Q: A phenylalanine on a beta strand lies in the site this minibinder is meant to cover, on a target called Conserved domain protein.

The target sequence is: MKMAKETIYRYSLRTASNCWLGEVILTDSKEFFAMTDWGNFNYCWSIQEDIRKFILHLDEDYFSRKMFQSVSYQCSTKKMEDCCKRFASKVLPALKEAIKKELVNTEE

The 68-residue starting binder is: NRPTIPVKVLGEVREMSFADVLSEARRIDPELDYDRVVAAARREYRGDERAQLRFIARLLEILSRAAQ

How do they meet?

A: All structures and binding verdicts here are computed predictions, not measurements. That phenylalanine is target F33, and F55, R58, L59 and I62 of the binder's third helix gather around it. The second helix lies against target W20, M35 and N40, while salt bridges reach target E6, R10 and E31. This binder is our first working design.

Q: The binder replacements L32V and R46P would impair recognition of the target. True?

A: True, predicted recognition is impaired. Loop residue L32 rests against target E23, whereas R46, also in a loop, has no steady partner. Valine has less reach and proline restricts the backbone, so either could matter, but the variant has no reliable pose to inspect.

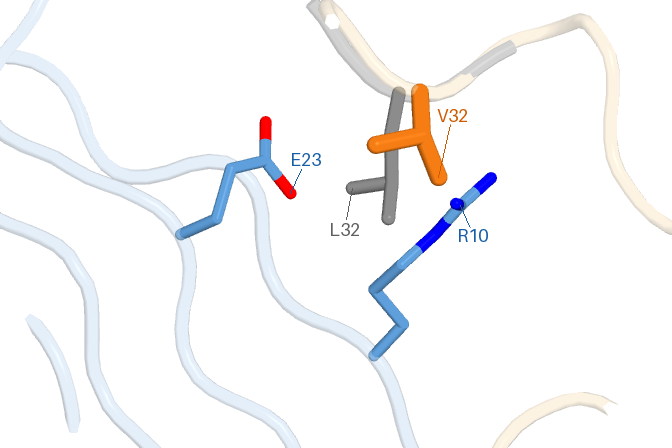
Binder L32V near target R10 and E23, with the old side chain gray, the new one orange and target residues blue. Each close-up shows one of several predicted models, with close polar atoms joined by dashes; some don't hold up in repeat predictions, and the text doesn't count them.

Q: Should the design with D48L and A66I bind worse than the working design?

A: Yes, it is expected to bind far worse. A66, on helix 3, sits against target I8, and loop residue D48 makes no lasting contact. Isoleucine may be too bulky where alanine fits, though the new arrangement is uncertain.

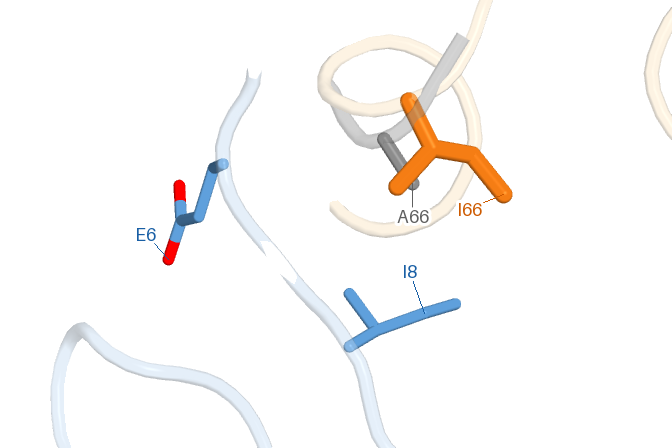
Binder A66I beside target E6 and I8.

Q: For binding, is the R43H and E44Q design an upgrade or a downgrade?

A: Neither; the prediction is a sideways move. R43, on helix 2, only grazes target T36, and histidine finds no steady partner. In the following loop, Q44 still leans on target N40 and adds a hydrogen bond to its backbone. Binder I62 gains contact with target T27, and binder R65 a backbone hydrogen bond with target E6, but binder L32 leaves target E23. These changes may cancel out, and neither replacement is kept.

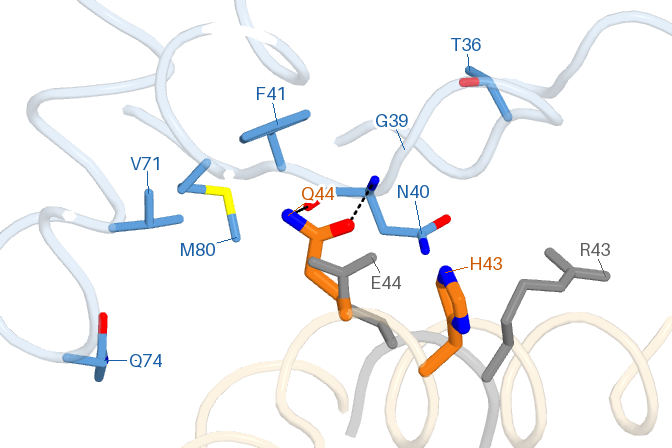
Binder E44Q and R43H, with target residues including T36, N40 and F41.

Q: Is V37K with R58Y an upgrade?

A: No, a large predicted downgrade. V37, on helix 2, touches target M35, while R58 lies on target F33 and pairs with target E31. The variant cannot be placed reliably, but putting a charge beside methionine and removing a salt bridge are both plausible costs.

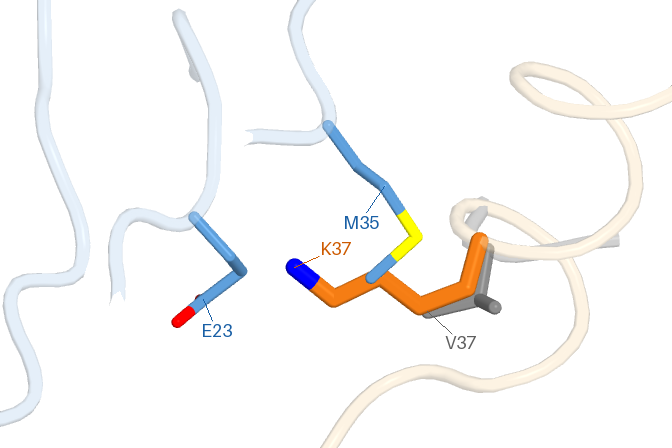
Binder V37K laid onto the working design's pose, near target E23 and M35.

Q: Would the D29V and I62T design bind less well than the working design?

A: Yes, far less well in the prediction. Loop residue D29 forms a salt bridge with target R10, which valine cannot do. Threonine at 62 also offers target F33 a smaller, more polar neighbour. Either could be responsible.

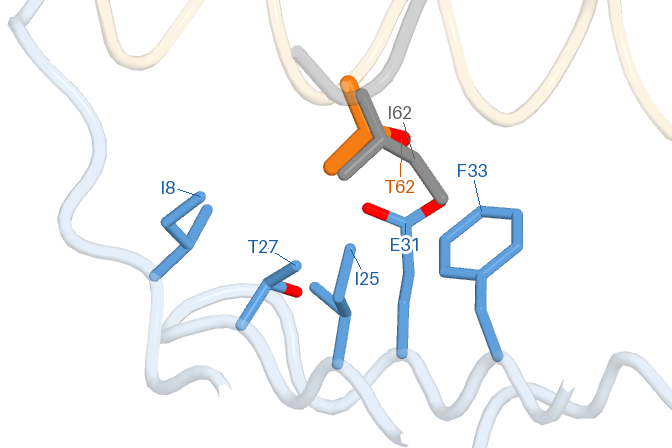
Binder I62T among target I8, I25, T27, E31 and F33.

Q: What verdict would you give E44Y with R65Y?

A: Unfavourable; predicted binding goes down. E44 rests on target N40, and R65, on helix 3, pairs with target E6 and E31. Tyrosine has no positive charge to offer those acids, which may explain the decline, although position 44 could contribute.

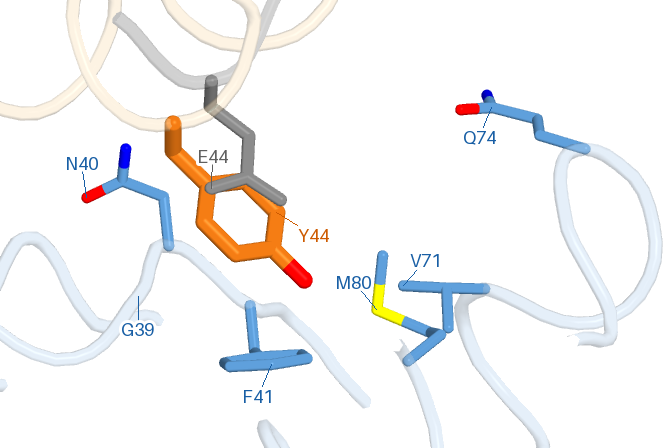
Binder E44Y, with target residues including N40, V71 and M80.

Q: E44H with I62D would impair recognition. True?

A: True, modelled recognition is severely impaired. Aspartate replaces a hydrophobic partner of target F33 with a negative charge close to target E31, probably a poor match for both. With no trustworthy pose, how H44 treats target N40 is unknown.

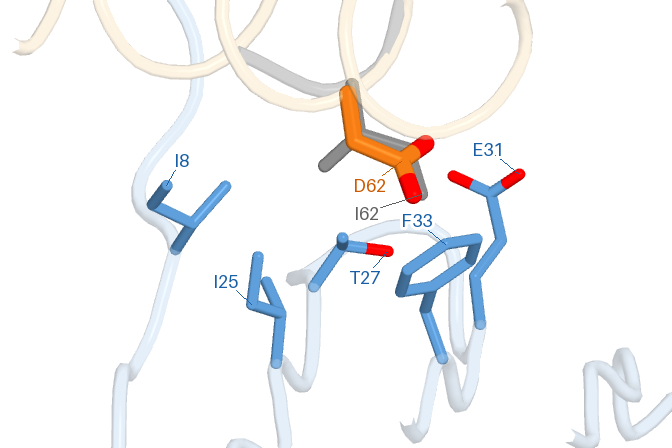
Binder I62D laid onto the working design's pose, near target I25, E31 and F33.

Q: Should I28Q with I62V bind worse than the working design?

A: Yes, it is predicted to be worse. I28, on helix 1, has no consistent target contact, so any effect there may come through the binder's fold. Valine at 62 stays hydrophobic but is a carbon smaller, and may cover target F33 less well.

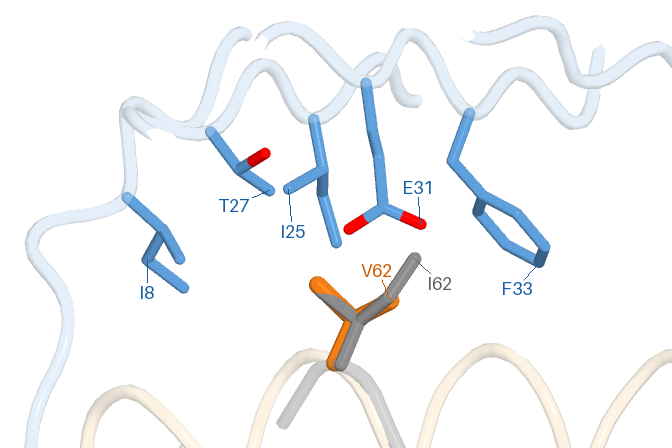
Binder I62V near target I8, I25 and F33.

Q: Is the D29E and L63I design an upgrade or a downgrade?

A: A large predicted upgrade, and it becomes the working design. E29 keeps the salt bridge to target R10 and now also packs against that arginine, plausibly because glutamate is longer. Position 63, on helix 3, only brushes target I8 and I25 before and after. Elsewhere, binder R43 gains a salt bridge with target D37, binder V37 reaches target E23, and binder F55 meets target F41. The direct change is clearer at 29, but L63I might help seat the helix, so the credit belongs to the pair.

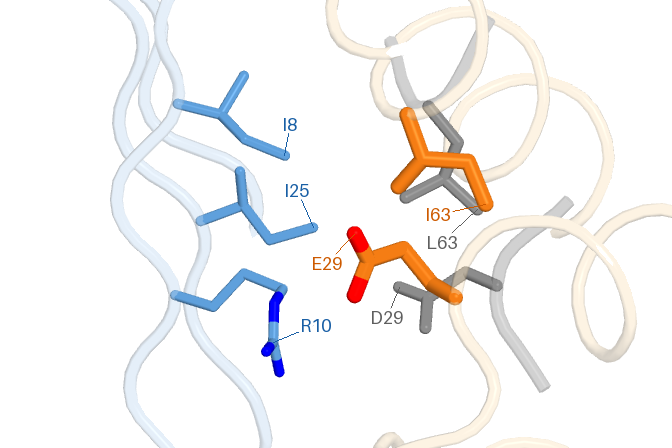
Binder D29E and L63I with target I8, R10 and I25.

Q: Is V37N with R58Q an upgrade?

A: No, a steep computed downgrade. V37 now touches target E23 and M35, and R58 engages target E31, F33 and N42. Asparagine makes a nonpolar contact polar, and glutamine gives up the charge that pairs with target E31. Both seem costly, though the variant's contacts are unresolved.

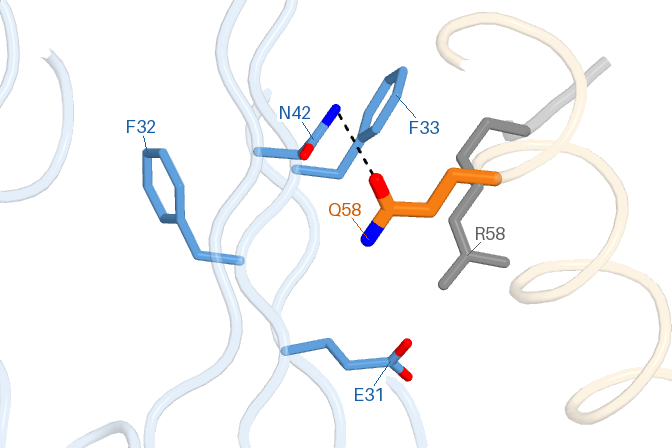
Binder R58Q beside target E31, F32, F33 and N42.

Q: Would V37N with I62Y bind less well than the working design?

A: Yes, it is expected to bind much less well. Target M35 again loses its valine partner, and tyrosine may be too large for the space beside target F33. Since V37N also appears in the previous design, this says little about tyrosine alone.

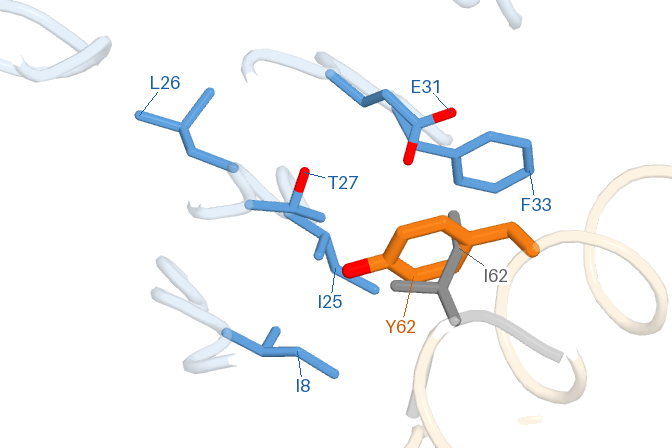
Binder I62Y, with target residues including I25, T27 and F33.

Q: What is the verdict on R43L with R65H?

A: Strongly unfavourable; computed binding falls. In the working design, R43 pairs with target D37 and hydrogen-bonds to the backbone of target T36, while R65 bridges target E6 and E31. Leucine and a shorter, mostly neutral histidine probably leave those acids without good partners.

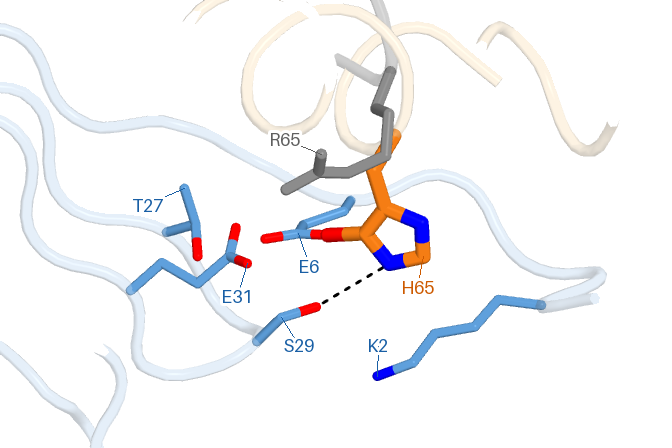
Binder R65H, with target residues including E6, S29 and E31.

Q: F55M with L59H would impair recognition. True?

A: True, and the predicted loss is large. F55 spreads across target F33, M35, N40, F41 and N42, and L59 meets target F33 a helical turn later. Giving up the broad ring and adding a polar histidine probably disrupts this hydrophobic centre.

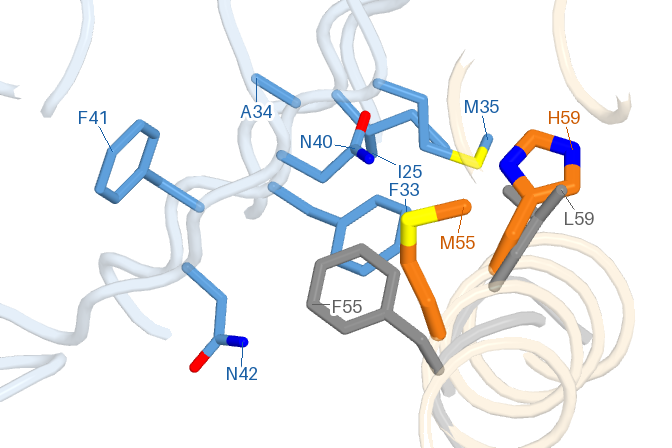
Binder F55M and L59H, with target residues including F33, M35 and F41.

Q: Should R36Q with A40S bind worse than the working design?

A: Yes, far worse by prediction. On helix 2, R36 lies against target W20, while A40 touches target M35 and hydrogen-bonds through its backbone to target N40. Arginine often stacks well on tryptophan, and serine's hydroxyl may be unwelcome beside methionine, but their effects cannot be separated.

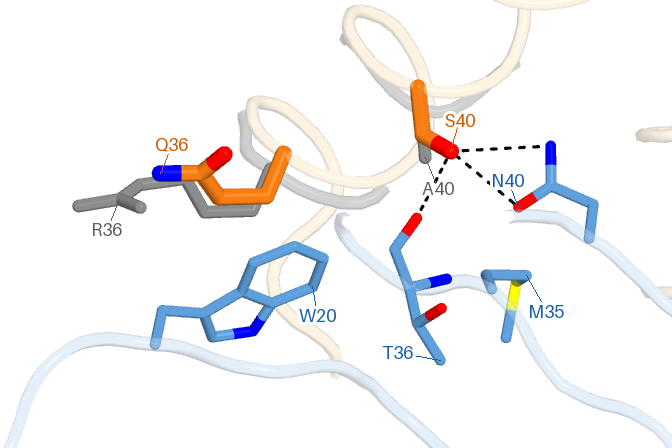
Binder A40S and R36Q with target W20, M35, T36 and N40.

Q: For binding, is E29L with I62V an upgrade or a downgrade?

A: A large downgrade, as modelled. Leucine cannot keep the salt bridge to target R10, and valine again trims the side chain facing target F33. The result resembles the earlier design that removes the acid at 29 and shrinks residue 62.

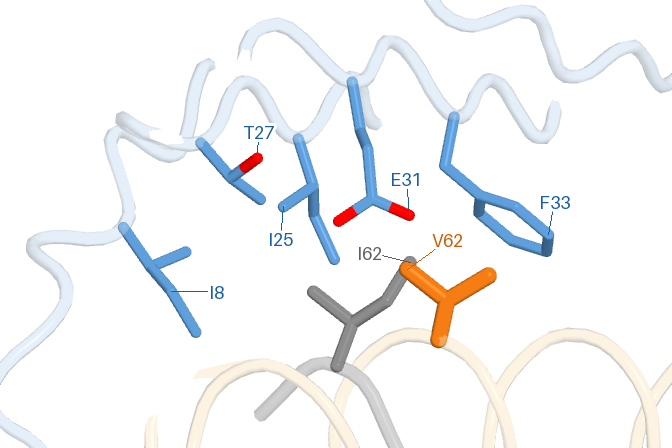
Binder I62V among target I8, I25, T27, E31 and F33.

Q: Is L32T with I62L an upgrade?

A: Yes, a predicted upgrade, and both replacements join the working design. T32 stays against target E23 and adds a hydrogen bond to target R10, which leucine's side chain cannot make. L62 holds on to target F33 and also reaches target I25, suggesting that the same bulk fits better when branched farther from the backbone. Binder E44 gains a hydrogen bond to target N40. In exchange, the binder's own E31 loses a salt bridge with target R10, and binder V37 and I56 leave target E23 and M35 respectively. Neither replacement is tested alone.

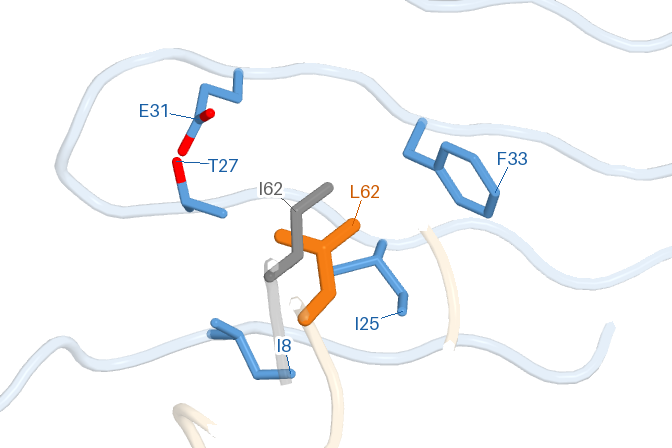
Binder I62L among target I8, I25, T27, E31 and F33.

Q: Would T32N with L59A bind less well than the working design?

A: Yes, far less well according to the prediction. Alanine removes most of the side chain that L59 sets against target F33, probably leaving a gap. Asparagine is polar like threonine, but may not reproduce its contacts with target R10 and E23. No dependable pose settles the matter.

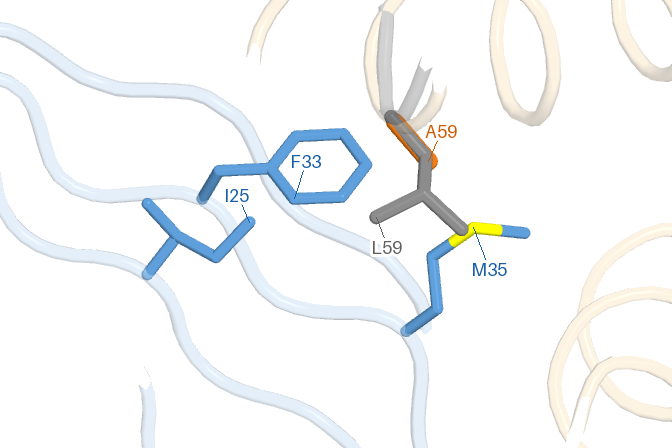
Binder L59A laid onto the working design's pose, near target I25, F33 and M35.

Q: Which design comes out best overall?

A: The one carrying D29E, L32T, I62L and L63I. It is predicted to bind far better than the start, and its interface is confidently modelled.

Its sequence is: NRPTIPVKVLGEVREMSFADVLSEARRIEPETDYDRVVAAARREYRGDERAQLRFIARLLELISRAAQ

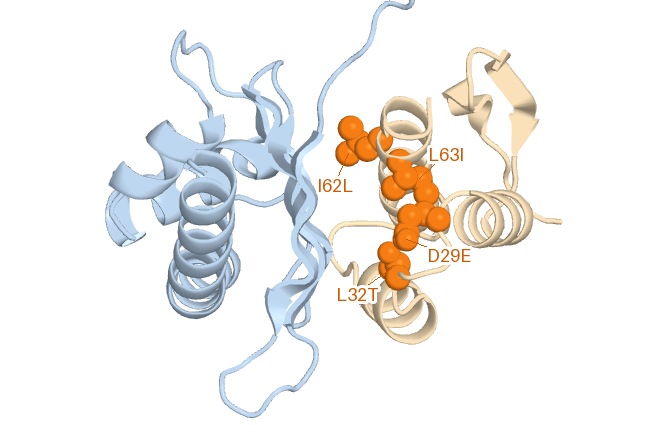
The final complex, with the target pale blue, the binder pale orange and side chains that differ from the start as orange spheres.

Q: What does this target want from a binder?

A: The predictions favour a hydrophobic centre over target I25, F33 and M35. The binder supplies an aromatic ring at 55, leucines at 59 and 62, and compact nonpolar residues at 37 and 40. Nearby, binder A66 rests on target I8, with binder I63 only skimming the surface.

Around that centre, they favour complementary charges and hydrogen bonds. Binder E29 and T32 engage target R10, binder R43 pairs with target D37, and binder R58 and R65 serve the acidic patch of target E6 and E31. Binder R36 covers target W20, and binder loop residues 44 to 46 meet target N40, M80 and V71.

Because the replacements come in pairs, rules for single positions remain inferences. The designs predicted to bind best avoid shrinking the central side chains, making them polar, adding bulk at 62 or 66, or removing the charges at 29, 58 and 65.